Substitutions in an antibody against the Listeria RQC P-site tRNA stabilizing factor

The target was the RQC P-site tRNA stabilizing factor of Listeria innocua serovar 6a, a small protein of bacterial ribosome quality control. Its site combined a helix, neighbouring strands and a loop.

Target sequence: MATTMRLDKYLKVSRLIKRRTVAKEVAEKGRIAVNGVTAKPGTNVKSGDELVIRFGPKIVTAKIERLEENAKKEQATEMYTILKEERTDESR

Starting antibody Fv: VH: QVQLVQSGAEVKKPGASVKLSCKASGYTFTLYIMNWVRQAPGQGLEWIGRIQIQNDYTSYAQKFQGRATLTADESTSTAYMELSSLRSEDTAVYFCAREQTRSTHHYFDYWGQGTLVTVSS VL: DIQMTQSPSSLSASVGDRVTITCRASQSISDRLNWYQQKPGKAPKLLIYAASSLQSGVPSRFSGSGSGTDFTLTISSLQPEDFATYYCQQSDIYGSTFGQGTKVEIK

Modelled complex:
Amino acid sequence: MATTMRLDKYLKVSRLIKRRTVAKEVAEKGRIAVNGVTAKPGTNVKSGDELVIRFGPKIVTAKIERLEENAKKEQATEMYTILKEERTDESR
Amino acid sequence: QVQLVQSGAEVKKPGASVKLSCKASGYTFTLYIMNWVRQAPGQGLEWIGRIQIQNDYTSYAQKFQGRATLTADESTSTAYMELSSLRSEDTAVYFCAREQTRSTHHYFDYWGQGTLVTVSS
Amino acid sequence: DIQMTQSPSSLSASVGDRVTITCRASQSISDRLNWYQQKPGKAPKLLIYAASSLQSGVPSRFSGSGSGTDFTLTISSLQPEDFATYYCQQSDIYGSTFGQGTKVEIK
Repeated sequence: MATTMRLDKYLKVSRLIKRRTVAKEVAEKGRIAVNGVTAKPGTNVKSGDELVIRFGPKIVTAKIERLEENAKKEQATEMYTILKEERTDESR
Repeated sequence: QVQLVQSGAEVKKPGASVKLSCKASGYTFTLYIMNWVRQAPGQGLEWIGRIQIQNDYTSYAQKFQGRATLTADESTSTAYMELSSLRSEDTAVYFCAREQTRSTHHYFDYWGQGTLVTVSS
Repeated sequence: DIQMTQSPSSLSASVGDRVTITCRASQSISDRLNWYQQKPGKAPKLLIYAASSLQSGVPSRFSGSGSGTDFTLTISSLQPEDFATYYCQQSDIYGSTFGQGTKVEIK
């Protein structure tokens, strides 16, 4: 059982971002903050970390629940909890 | 505000199929699981199955394996349930319900209004 | 399949009464048990998740307890709006099972 995992691997295994091309783009373009700090694909994450992910006009905040390198497809949703969702185009 | 709006009531004959819809709004559809639950008149709640939208993984109660099919359309944020080979026992209100997951805990925090399906000659 | 058995199947109570409803699983489910309230013609409403966690917006007179196979929903002082049918539910990544329900009626 890993105590940390690279952000890019975590996104892949958890399927938190469904489309592979979107996940790659979001990670490479610095659109993810880990505990309030802009992260890179190689940033290590751990259980309890808070991810803030920008999907264009949508901002999703998620908590990392569990790190599983070999998670089965059905277990992916147990790796995170969605804490809140916001839209930047609704704040006016 | 999370909303699940279901399609209208259906009247079917035995042997037919029905396909029900559940349109989600107020949240990111692909990040959650959608469940289907039915309730025959005067009876309790019966789980049919669920679909993990993010990976299209489905699972079904044994009773419905082979008869129920769950699908989803991301572009319209709509989940679907199809039930084939209908019989009078399938007369029920069918609910969709969003599943929230917190670690190993799974619970249905928002429900649609229900769709009555009546199967009669 | 895990079987969920509620008792009683119905009960009559007065406003202000303390009401308890029990739910038993056919095998240990740890704390993976939820409680729902349903009024006639309406969708169920989540009350309790993870055996004892109160859902946001649910009055504090509702509480849940238990782990393993035996679980209890308690309403500390019954209110007029609490007359309804209550369901327990086990749920995990493999599926879900509801209890048969407990109808709480006006005495």

Numbering is sequential along each chain. All structures and binding effects here were predicted, not measured, and may be mistaken. Each candidate was built on the template, the best design so far, and compared with it.

The first candidate combined heavy-chain p.Thr28Ser and p.Ile53Val. Thr28 hydrogen-bonded to target Glu85, while Ile53 only grazed target Lys18. Carrying both, the antibody was essentially unchanged in predicted binding, and the template stayed. Ser28 kept the bonds and added one to target Lys58, suggesting that threonine's methyl group mattered little.

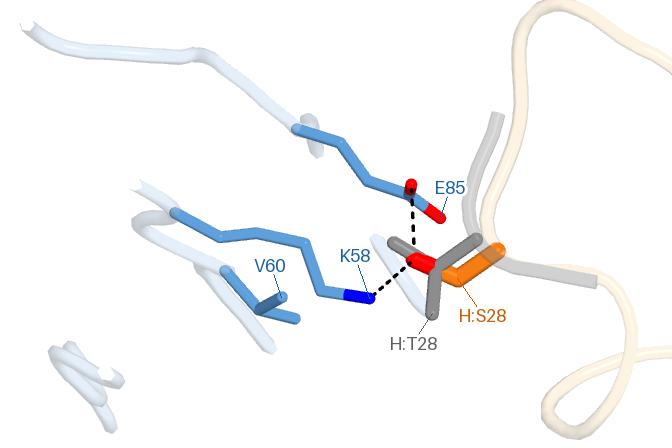
Heavy-chain p.Thr28Ser near target Lys58, Val60 and Glu85, with the old side chain gray, the new one orange and target residues blue. Here and below, any dashes link polar atoms that lie close in one sampled model; the text follows the consensus of the predictions, so the two can differ.

Heavy-chain p.Ile53Val was next paired with p.Tyr57Gly, removing a ring that rested against target Glu74. Our calculations indicated that the pair was neutral toward complex formation, so it was not kept. Gly57 hardly reached the target, but light-chain Ile93 now met target Glu74, perhaps compensating.

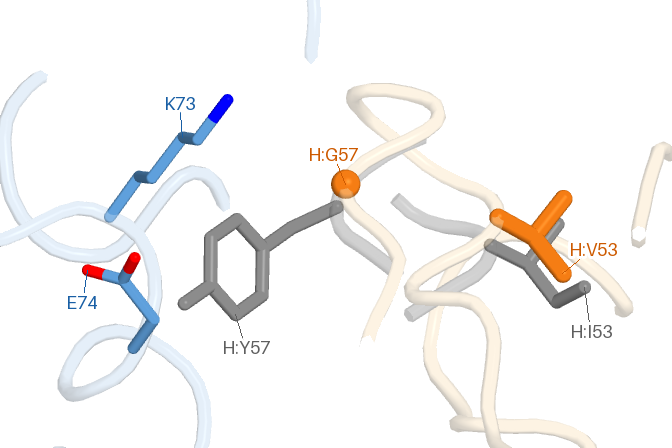
Heavy-chain p.Tyr57Gly and p.Ile53Val with target Lys73 and Glu74.

Heavy-chain p.Tyr27Gly and p.Asn55Tyr replaced a tyrosine that brushed target Glu85 and an asparagine hydrogen-bonded to target Lys73. For this pair, the model expected binding to fall steeply, and no reliable complex emerged. A ring at 55 may have crowded the target, or glycine may have loosened CDR-H1.

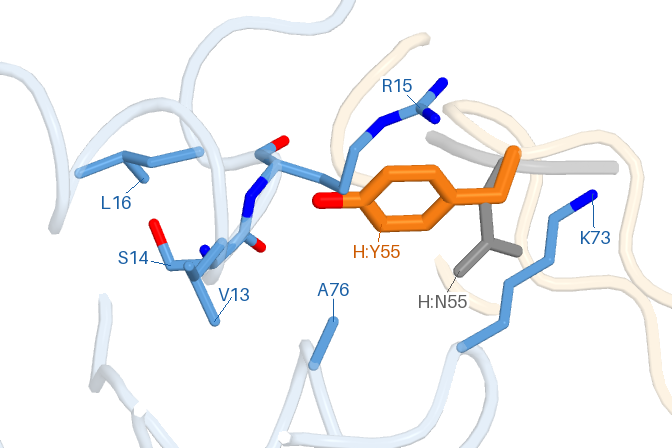
Heavy-chain p.Asn55Tyr, overlaid on the template's pose, near target Arg15 and Lys73.

Heavy-chain p.Leu31Phe and p.Ser103Glu altered a leucine nestled against target Leu16, Val60 and Ile82, and a serine touching target Glu65. With the template as the baseline, they left predicted affinity about level and were set aside. Phe31 additionally reached target Phe55, Tyr80 and Glu85, but Glu103 put negative charge beside target Glu65. The effects may have cancelled.

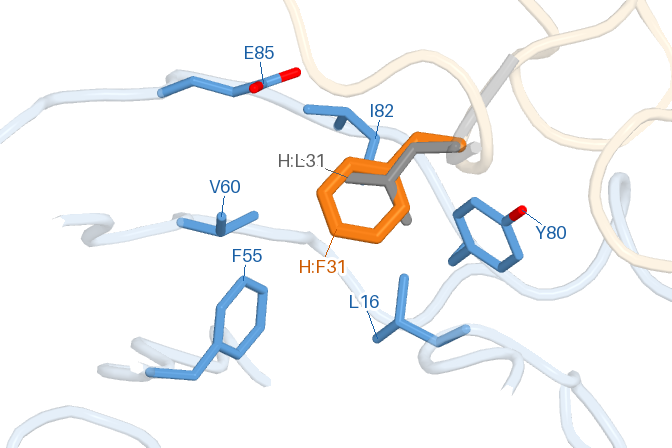
Heavy-chain p.Leu31Phe among target Leu16, Phe55, Val60 and Ile82.

Heavy-chain p.Leu31Tyr revisited that hydrophobic patch, alongside light-chain p.Ile93Leu, where isoleucine lay against target Glu78. Judged against the template, this candidate's modelled hold was far looser, with no dependable pose. Since phenylalanine had been accommodated at 31, burying tyrosine's polar hydroxyl was a plausible cost.

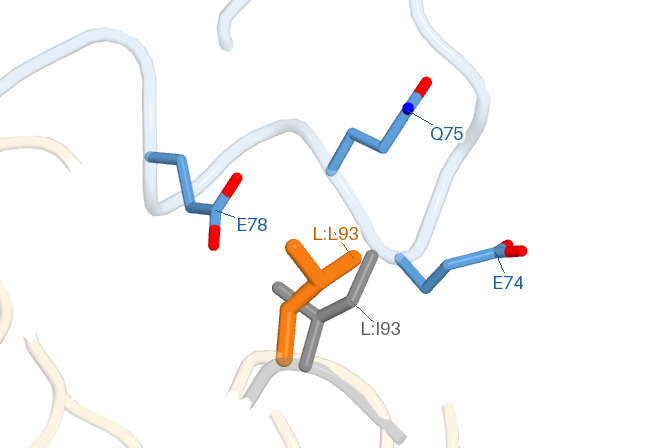
Light-chain p.Ile93Leu, overlaid on the template's pose, near target Glu74, Gln75 and Glu78.

Light-chain p.Ile93Leu then accompanied heavy-chain p.Ser103Gly, which removed the side chain touching target Glu65. The change helped predicted binding, and both substitutions entered the template. Leu93 spread along target Glu74, Gln75 and Glu78, probably suiting the nonpolar stems of these helix residues, while Gly103 made only light contact. Either could have helped, and Tyr31 now looked the likelier cause of the preceding loss.

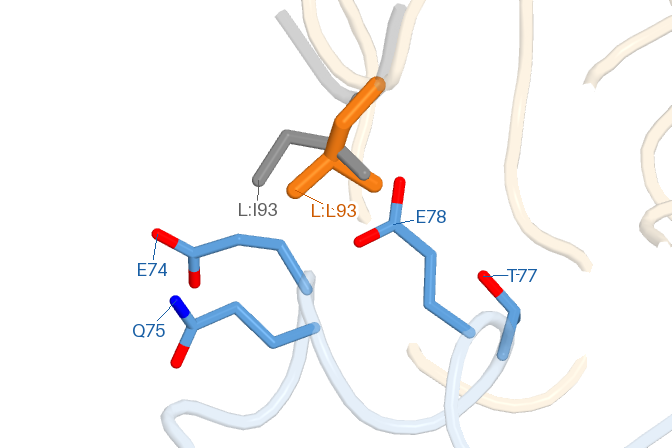
Light-chain p.Ile93Leu against target Glu74, Gln75, Thr77 and Glu78.

Heavy-chain p.Thr28Ile replaced the threonine now hydrogen-bonded to target Lys58 and Glu85, and light-chain p.Leu93Phe enlarged the new helix contact. Carrying these, the antibody was impaired in predicted binding, so neither was retained. Ile28 traded side-chain hydrogen bonds for packing, Phe93 reached no new partners, and heavy-chain Leu31 lost target Ile82. The cost could not be assigned to either substitution.

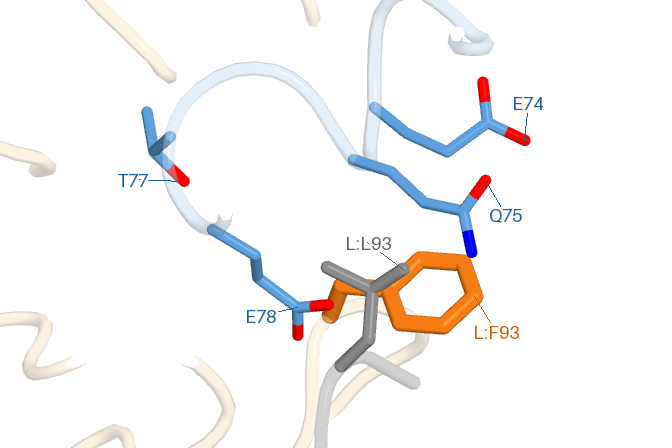
Light-chain p.Leu93Phe beside target Glu74, Gln75, Thr77 and Glu78.

Heavy-chain p.Asn55Ile and p.His106Asn changed residues hydrogen-bonded to the target, the former to Arg15 and Lys73, the latter to Glu78. Our calculations indicated that they strongly disfavored complex formation, leaving no trustworthy pose. Branched, nonpolar isoleucine may have fitted poorly, and asparagine may have been too short to replace histidine.

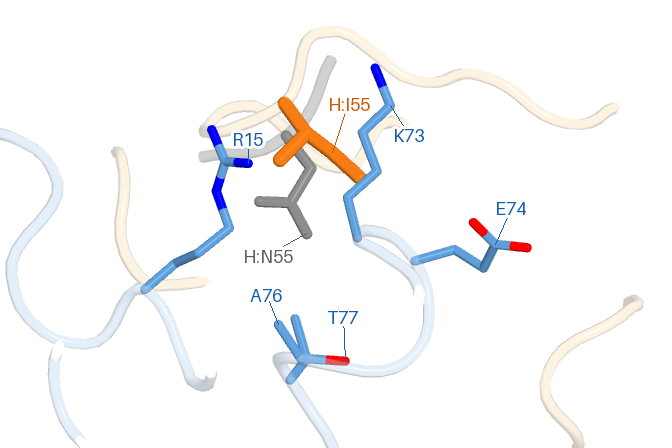
Heavy-chain p.Asn55Ile, overlaid on the template's pose, near target Arg15, Lys73 and Glu74.

Heavy-chain p.Tyr27Phe and p.Tyr57Ala trimmed the tyrosines that skimmed target Glu85 and leaned on target Glu74, respectively. For these, the model expected binding to fall, and the template stood. Both new residues made only faint contact, and heavy-chain Thr28 lost its bond to target Lys58. Glycine had been tolerated at 57, so the missing ring alone was an incomplete explanation.

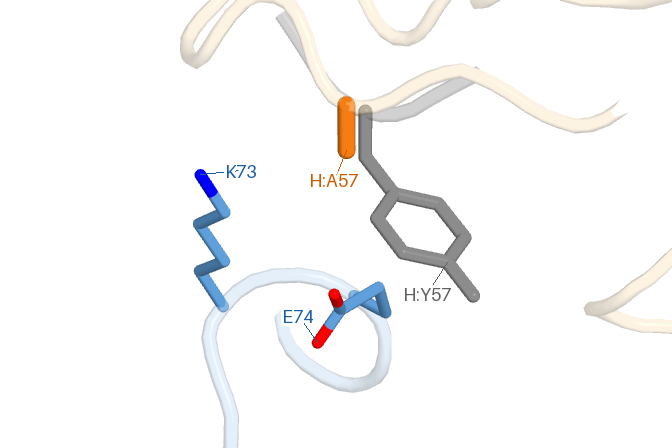
Heavy-chain p.Tyr57Ala with target Lys73 and Glu74.

Heavy-chain p.Gln54Tyr and p.Gly103Lys enlarged a glutamine hydrogen-bonded to the backbone of target Arg15 and a glycine lying lightly by target Glu65, Glu78 and Thr81. Relative to the template, they sharply lowered predicted affinity, and no credible complex formed. Lysine's charge might have suited the glutamates, so crowding at either position seemed more plausible.

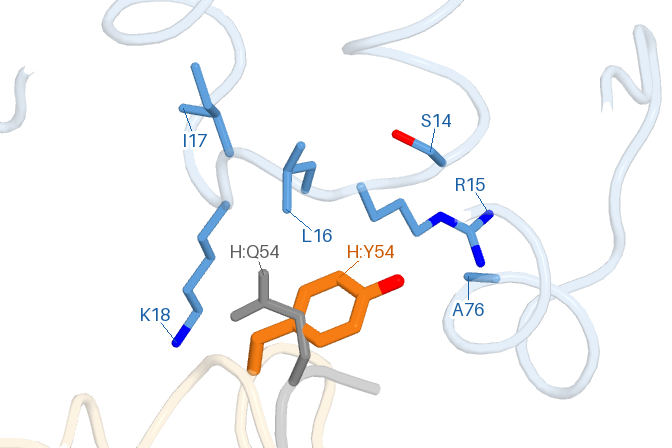
Heavy-chain p.Gln54Tyr by target Arg15, Leu16 and Lys18.

Heavy-chain p.Tyr27Thr and p.Leu31Pro changed the tyrosine near target Glu85 and the leucine on the hydrophobic patch. Judged against the template, the candidate's computed hold was much looser, with its placement uncertain. Proline restricts the backbone and, like losing the ring at 27, could have reshaped CDR-H1.

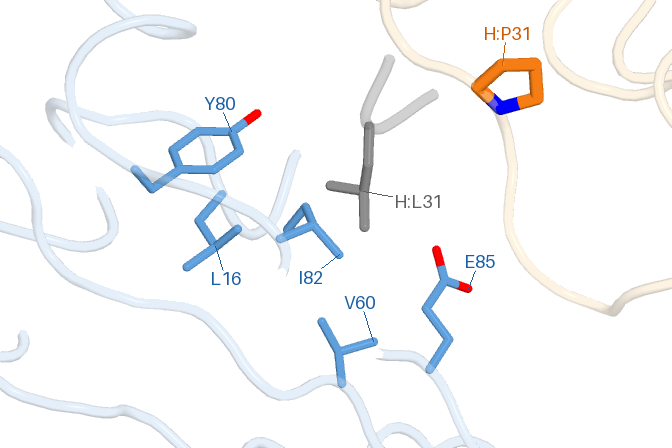
Heavy-chain p.Leu31Pro, overlaid on the template's pose, near target Leu16, Val60 and Ile82.

Heavy-chain p.Leu31Ile moved a branch point on the same patch, while p.His106Ser shortened the partner of target Glu78. The change badly hurt predicted binding, and the model found no convincing pose. Both replacements of His106 had now accompanied large losses, hinting that its bond mattered, although isoleucine's shape could also have contributed.

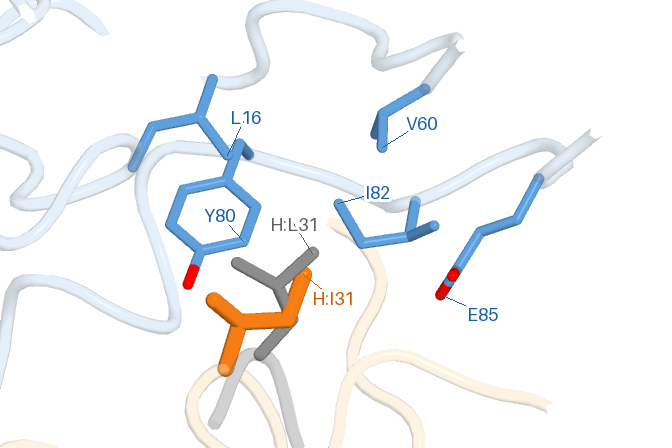
Heavy-chain p.Leu31Ile, overlaid on the template's pose, near target Leu16, Val60 and Ile82.

Heavy-chain p.Ile33Leu, p.Gln52Asn and p.Asn55Asp came together. Ile33 touched target Thr77, Gln52 bonded to the backbone of target Glu74, and Asn55 to target Arg15 and Lys73. Carrying all three, the antibody was impaired in modelled binding, and they were dropped. Leu33 kept its contact, but the shorter Asn52 lost its bond, and Asp55 gave up target Lys73. Its new salt bridge to target Arg15 apparently did not compensate.

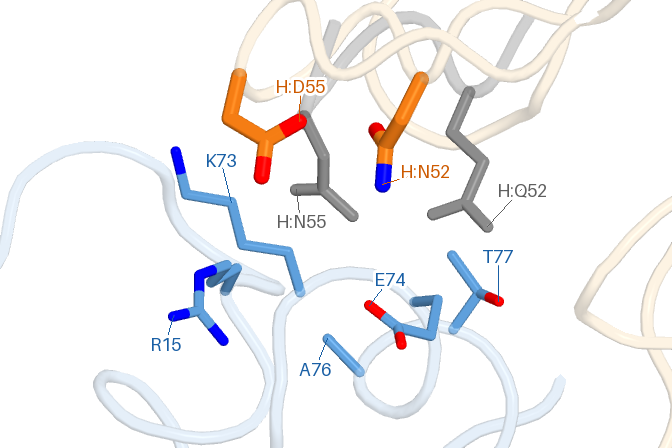
Heavy-chain p.Asn55Asp and p.Gln52Asn near target Arg15, Lys73, Glu74 and Thr77.

Heavy-chain p.Thr28Lys and p.Thr104Asp introduced charges where one threonine bonded to target Lys58 and Glu85 and the other grazed target Glu78. Our calculations indicated that they heavily disfavored complex formation, and no pose was well supported. Repulsion was possible at both sites, between Lys28 and target Lys58 and between Asp104 and target Glu78.

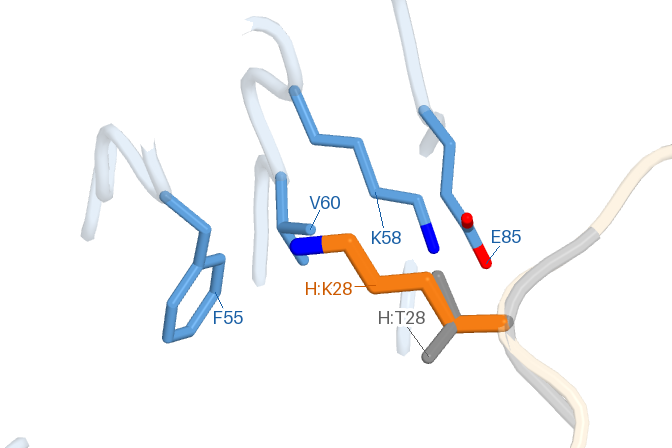
Heavy-chain p.Thr28Lys, overlaid on the template's pose, near target Lys58, Val60 and Glu85.

Heavy-chain p.Thr28Ile returned with p.Gln100Tyr, replacing the threonine by target Lys58 and Glu85 and a glutamine bonded to the backbone of target Ile82. For this pair, the model expected binding to rise greatly, and it became the template. Tyr100 preserved that bond and added packing against target Thr81, while Ile28 lay against target Lys58 and Glu85, keeping its backbone bond. Ile28 had earlier appeared in a weaker candidate, making Tyr100 the likelier contributor, though it was never tested alone.

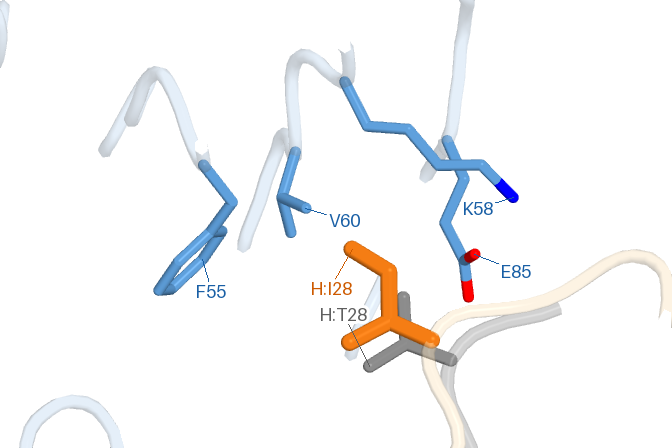
Heavy-chain p.Thr28Ile among target Phe55, Lys58, Val60 and Glu85.

Heavy-chain p.Asn55Ser and p.Thr104Ser shrank residues contacting the target, the former at Arg15 and Lys73, the latter at Glu78. They kept predicted affinity near the template's baseline and were not adopted. Ser55 lost its hydrogen bonds yet still touched target Lys73, as heavy-chain Tyr57 now did. Small size and neutrality may therefore have mattered more at 55 than those bonds.

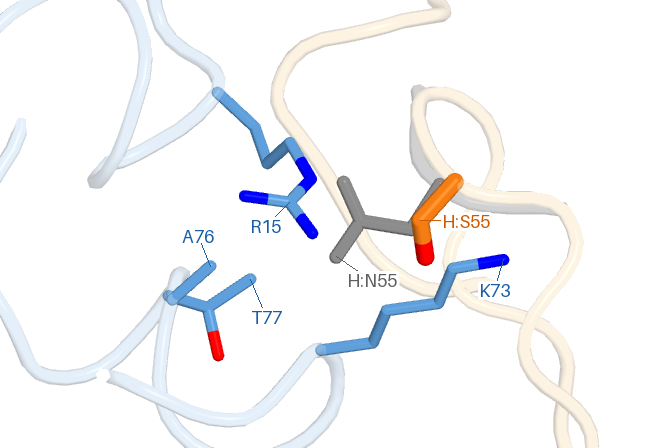
Heavy-chain p.Asn55Ser near target Arg15, Lys73 and Thr77.

Heavy-chain p.Tyr27Ser and p.Arg102Ala shortened a tyrosine marginally touching target Lys58 and Glu85 and an arginine resting on target Thr81. Judged against the template, the predicted hold was looser, so both were discarded. Ala102 scarcely reached target Thr81. Ser27 changed no contacts, but tyrosine may have supported the loop internally.

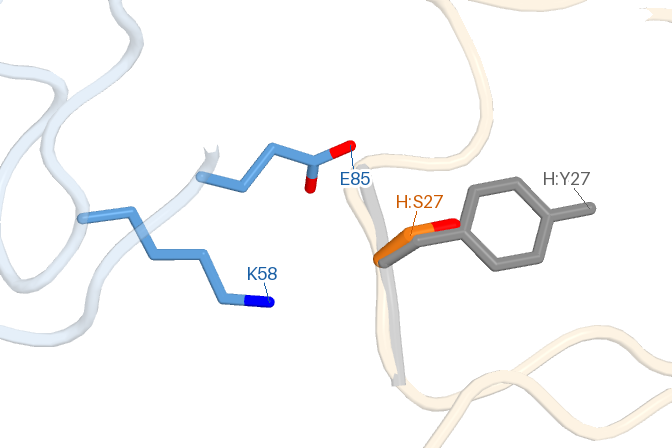
Heavy-chain p.Tyr27Ser with target Lys58 and Glu85.

Heavy-chain p.Ile28Phe and p.Ile33Thr were combined with light-chain p.Tyr94Ser. Ile28 lay against target Lys58 and Glu85, Ile33 met target Thr77, and Tyr94 had no stable contact. The change helped predicted binding, and all three were kept. Phe28 extended across target Val60, Glu86 and Arg87, whereas Thr33 largely withdrew and Ser94 stayed clear. The ring's broader coverage of the strands was the most visible explanation, though not an isolated one.

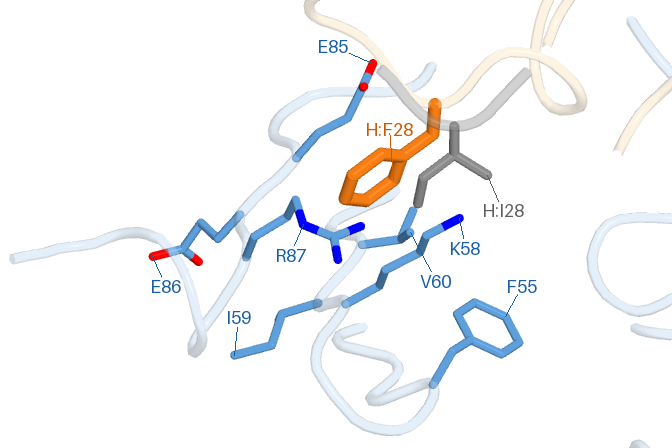
Heavy-chain p.Ile28Phe against target Lys58, Val60, Glu85, Glu86 and Arg87.

This candidate was the best overall, with a confidently modelled interface and far better predicted binding than the start. It carried heavy-chain p.Thr28Phe, p.Ile33Thr, p.Gln100Tyr and p.Ser103Gly, and light-chain p.Ile93Leu and p.Tyr94Ser.

Final antibody Fv: VH: QVQLVQSGAEVKKPGASVKLSCKASGYFFTLYTMNWVRQAPGQGLEWIGRIQIQNDYTSYAQKFQGRATLTADESTSTAYMELSSLRSEDTAVYFCAREYTRGTHHYFDYWGQGTLVTVSS VL: DIQMTQSPSSLSASVGDRVTITCRASQSISDRLNWYQQKPGKAPKLLIYAASSLQSGVPSRFSGSGSGTDFTLTISSLQPEDFATYYCQQSDLSGSTFGQGTKVEIK

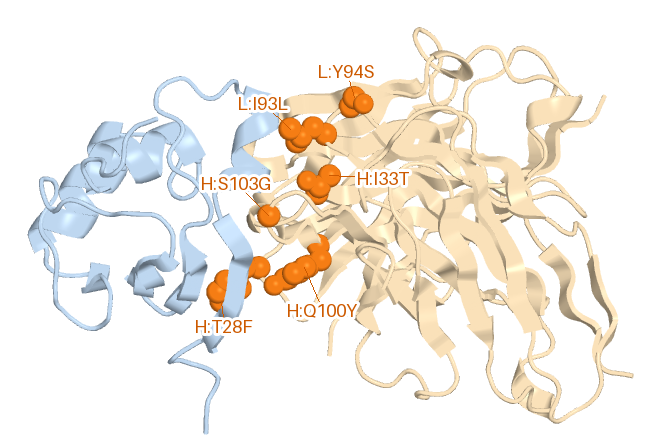
The final complex, with the target pale blue, the antibody pale orange and side chains differing from the start as orange spheres.

On the target's strands, the predictions favored aromatic coverage supported by hydrogen bonds: heavy-chain Phe28 over target Lys58, Val60 and Glu85 to Arg87, Tyr32 bonded to target Glu85, and Tyr100 against target Thr81 and the Ile82 backbone. They also favored heavy-chain leucine at 31 on target Val60 and Ile82, with phenylalanine tolerated, a long Arg102, and a compact Gly103.

Along the target's helix and loop, they favored light-chain leucine at 93 and polar heavy-chain partners with sufficient reach: Gln52 for target Glu74, Gln54 for the target Arg15 backbone and His106 for target Glu78. Heavy-chain position 55 appeared to suit a small, neutral, polar residue.

Heavy-chain changes that accompanied predicted losses were bulk at 54, 55 or 103, tyrosine, proline or isoleucine at 31, charge at 28, 55 or 104, and any tested replacement of Tyr27 or His106. These are best avoided, provisionally, since every substitution was tested in combination.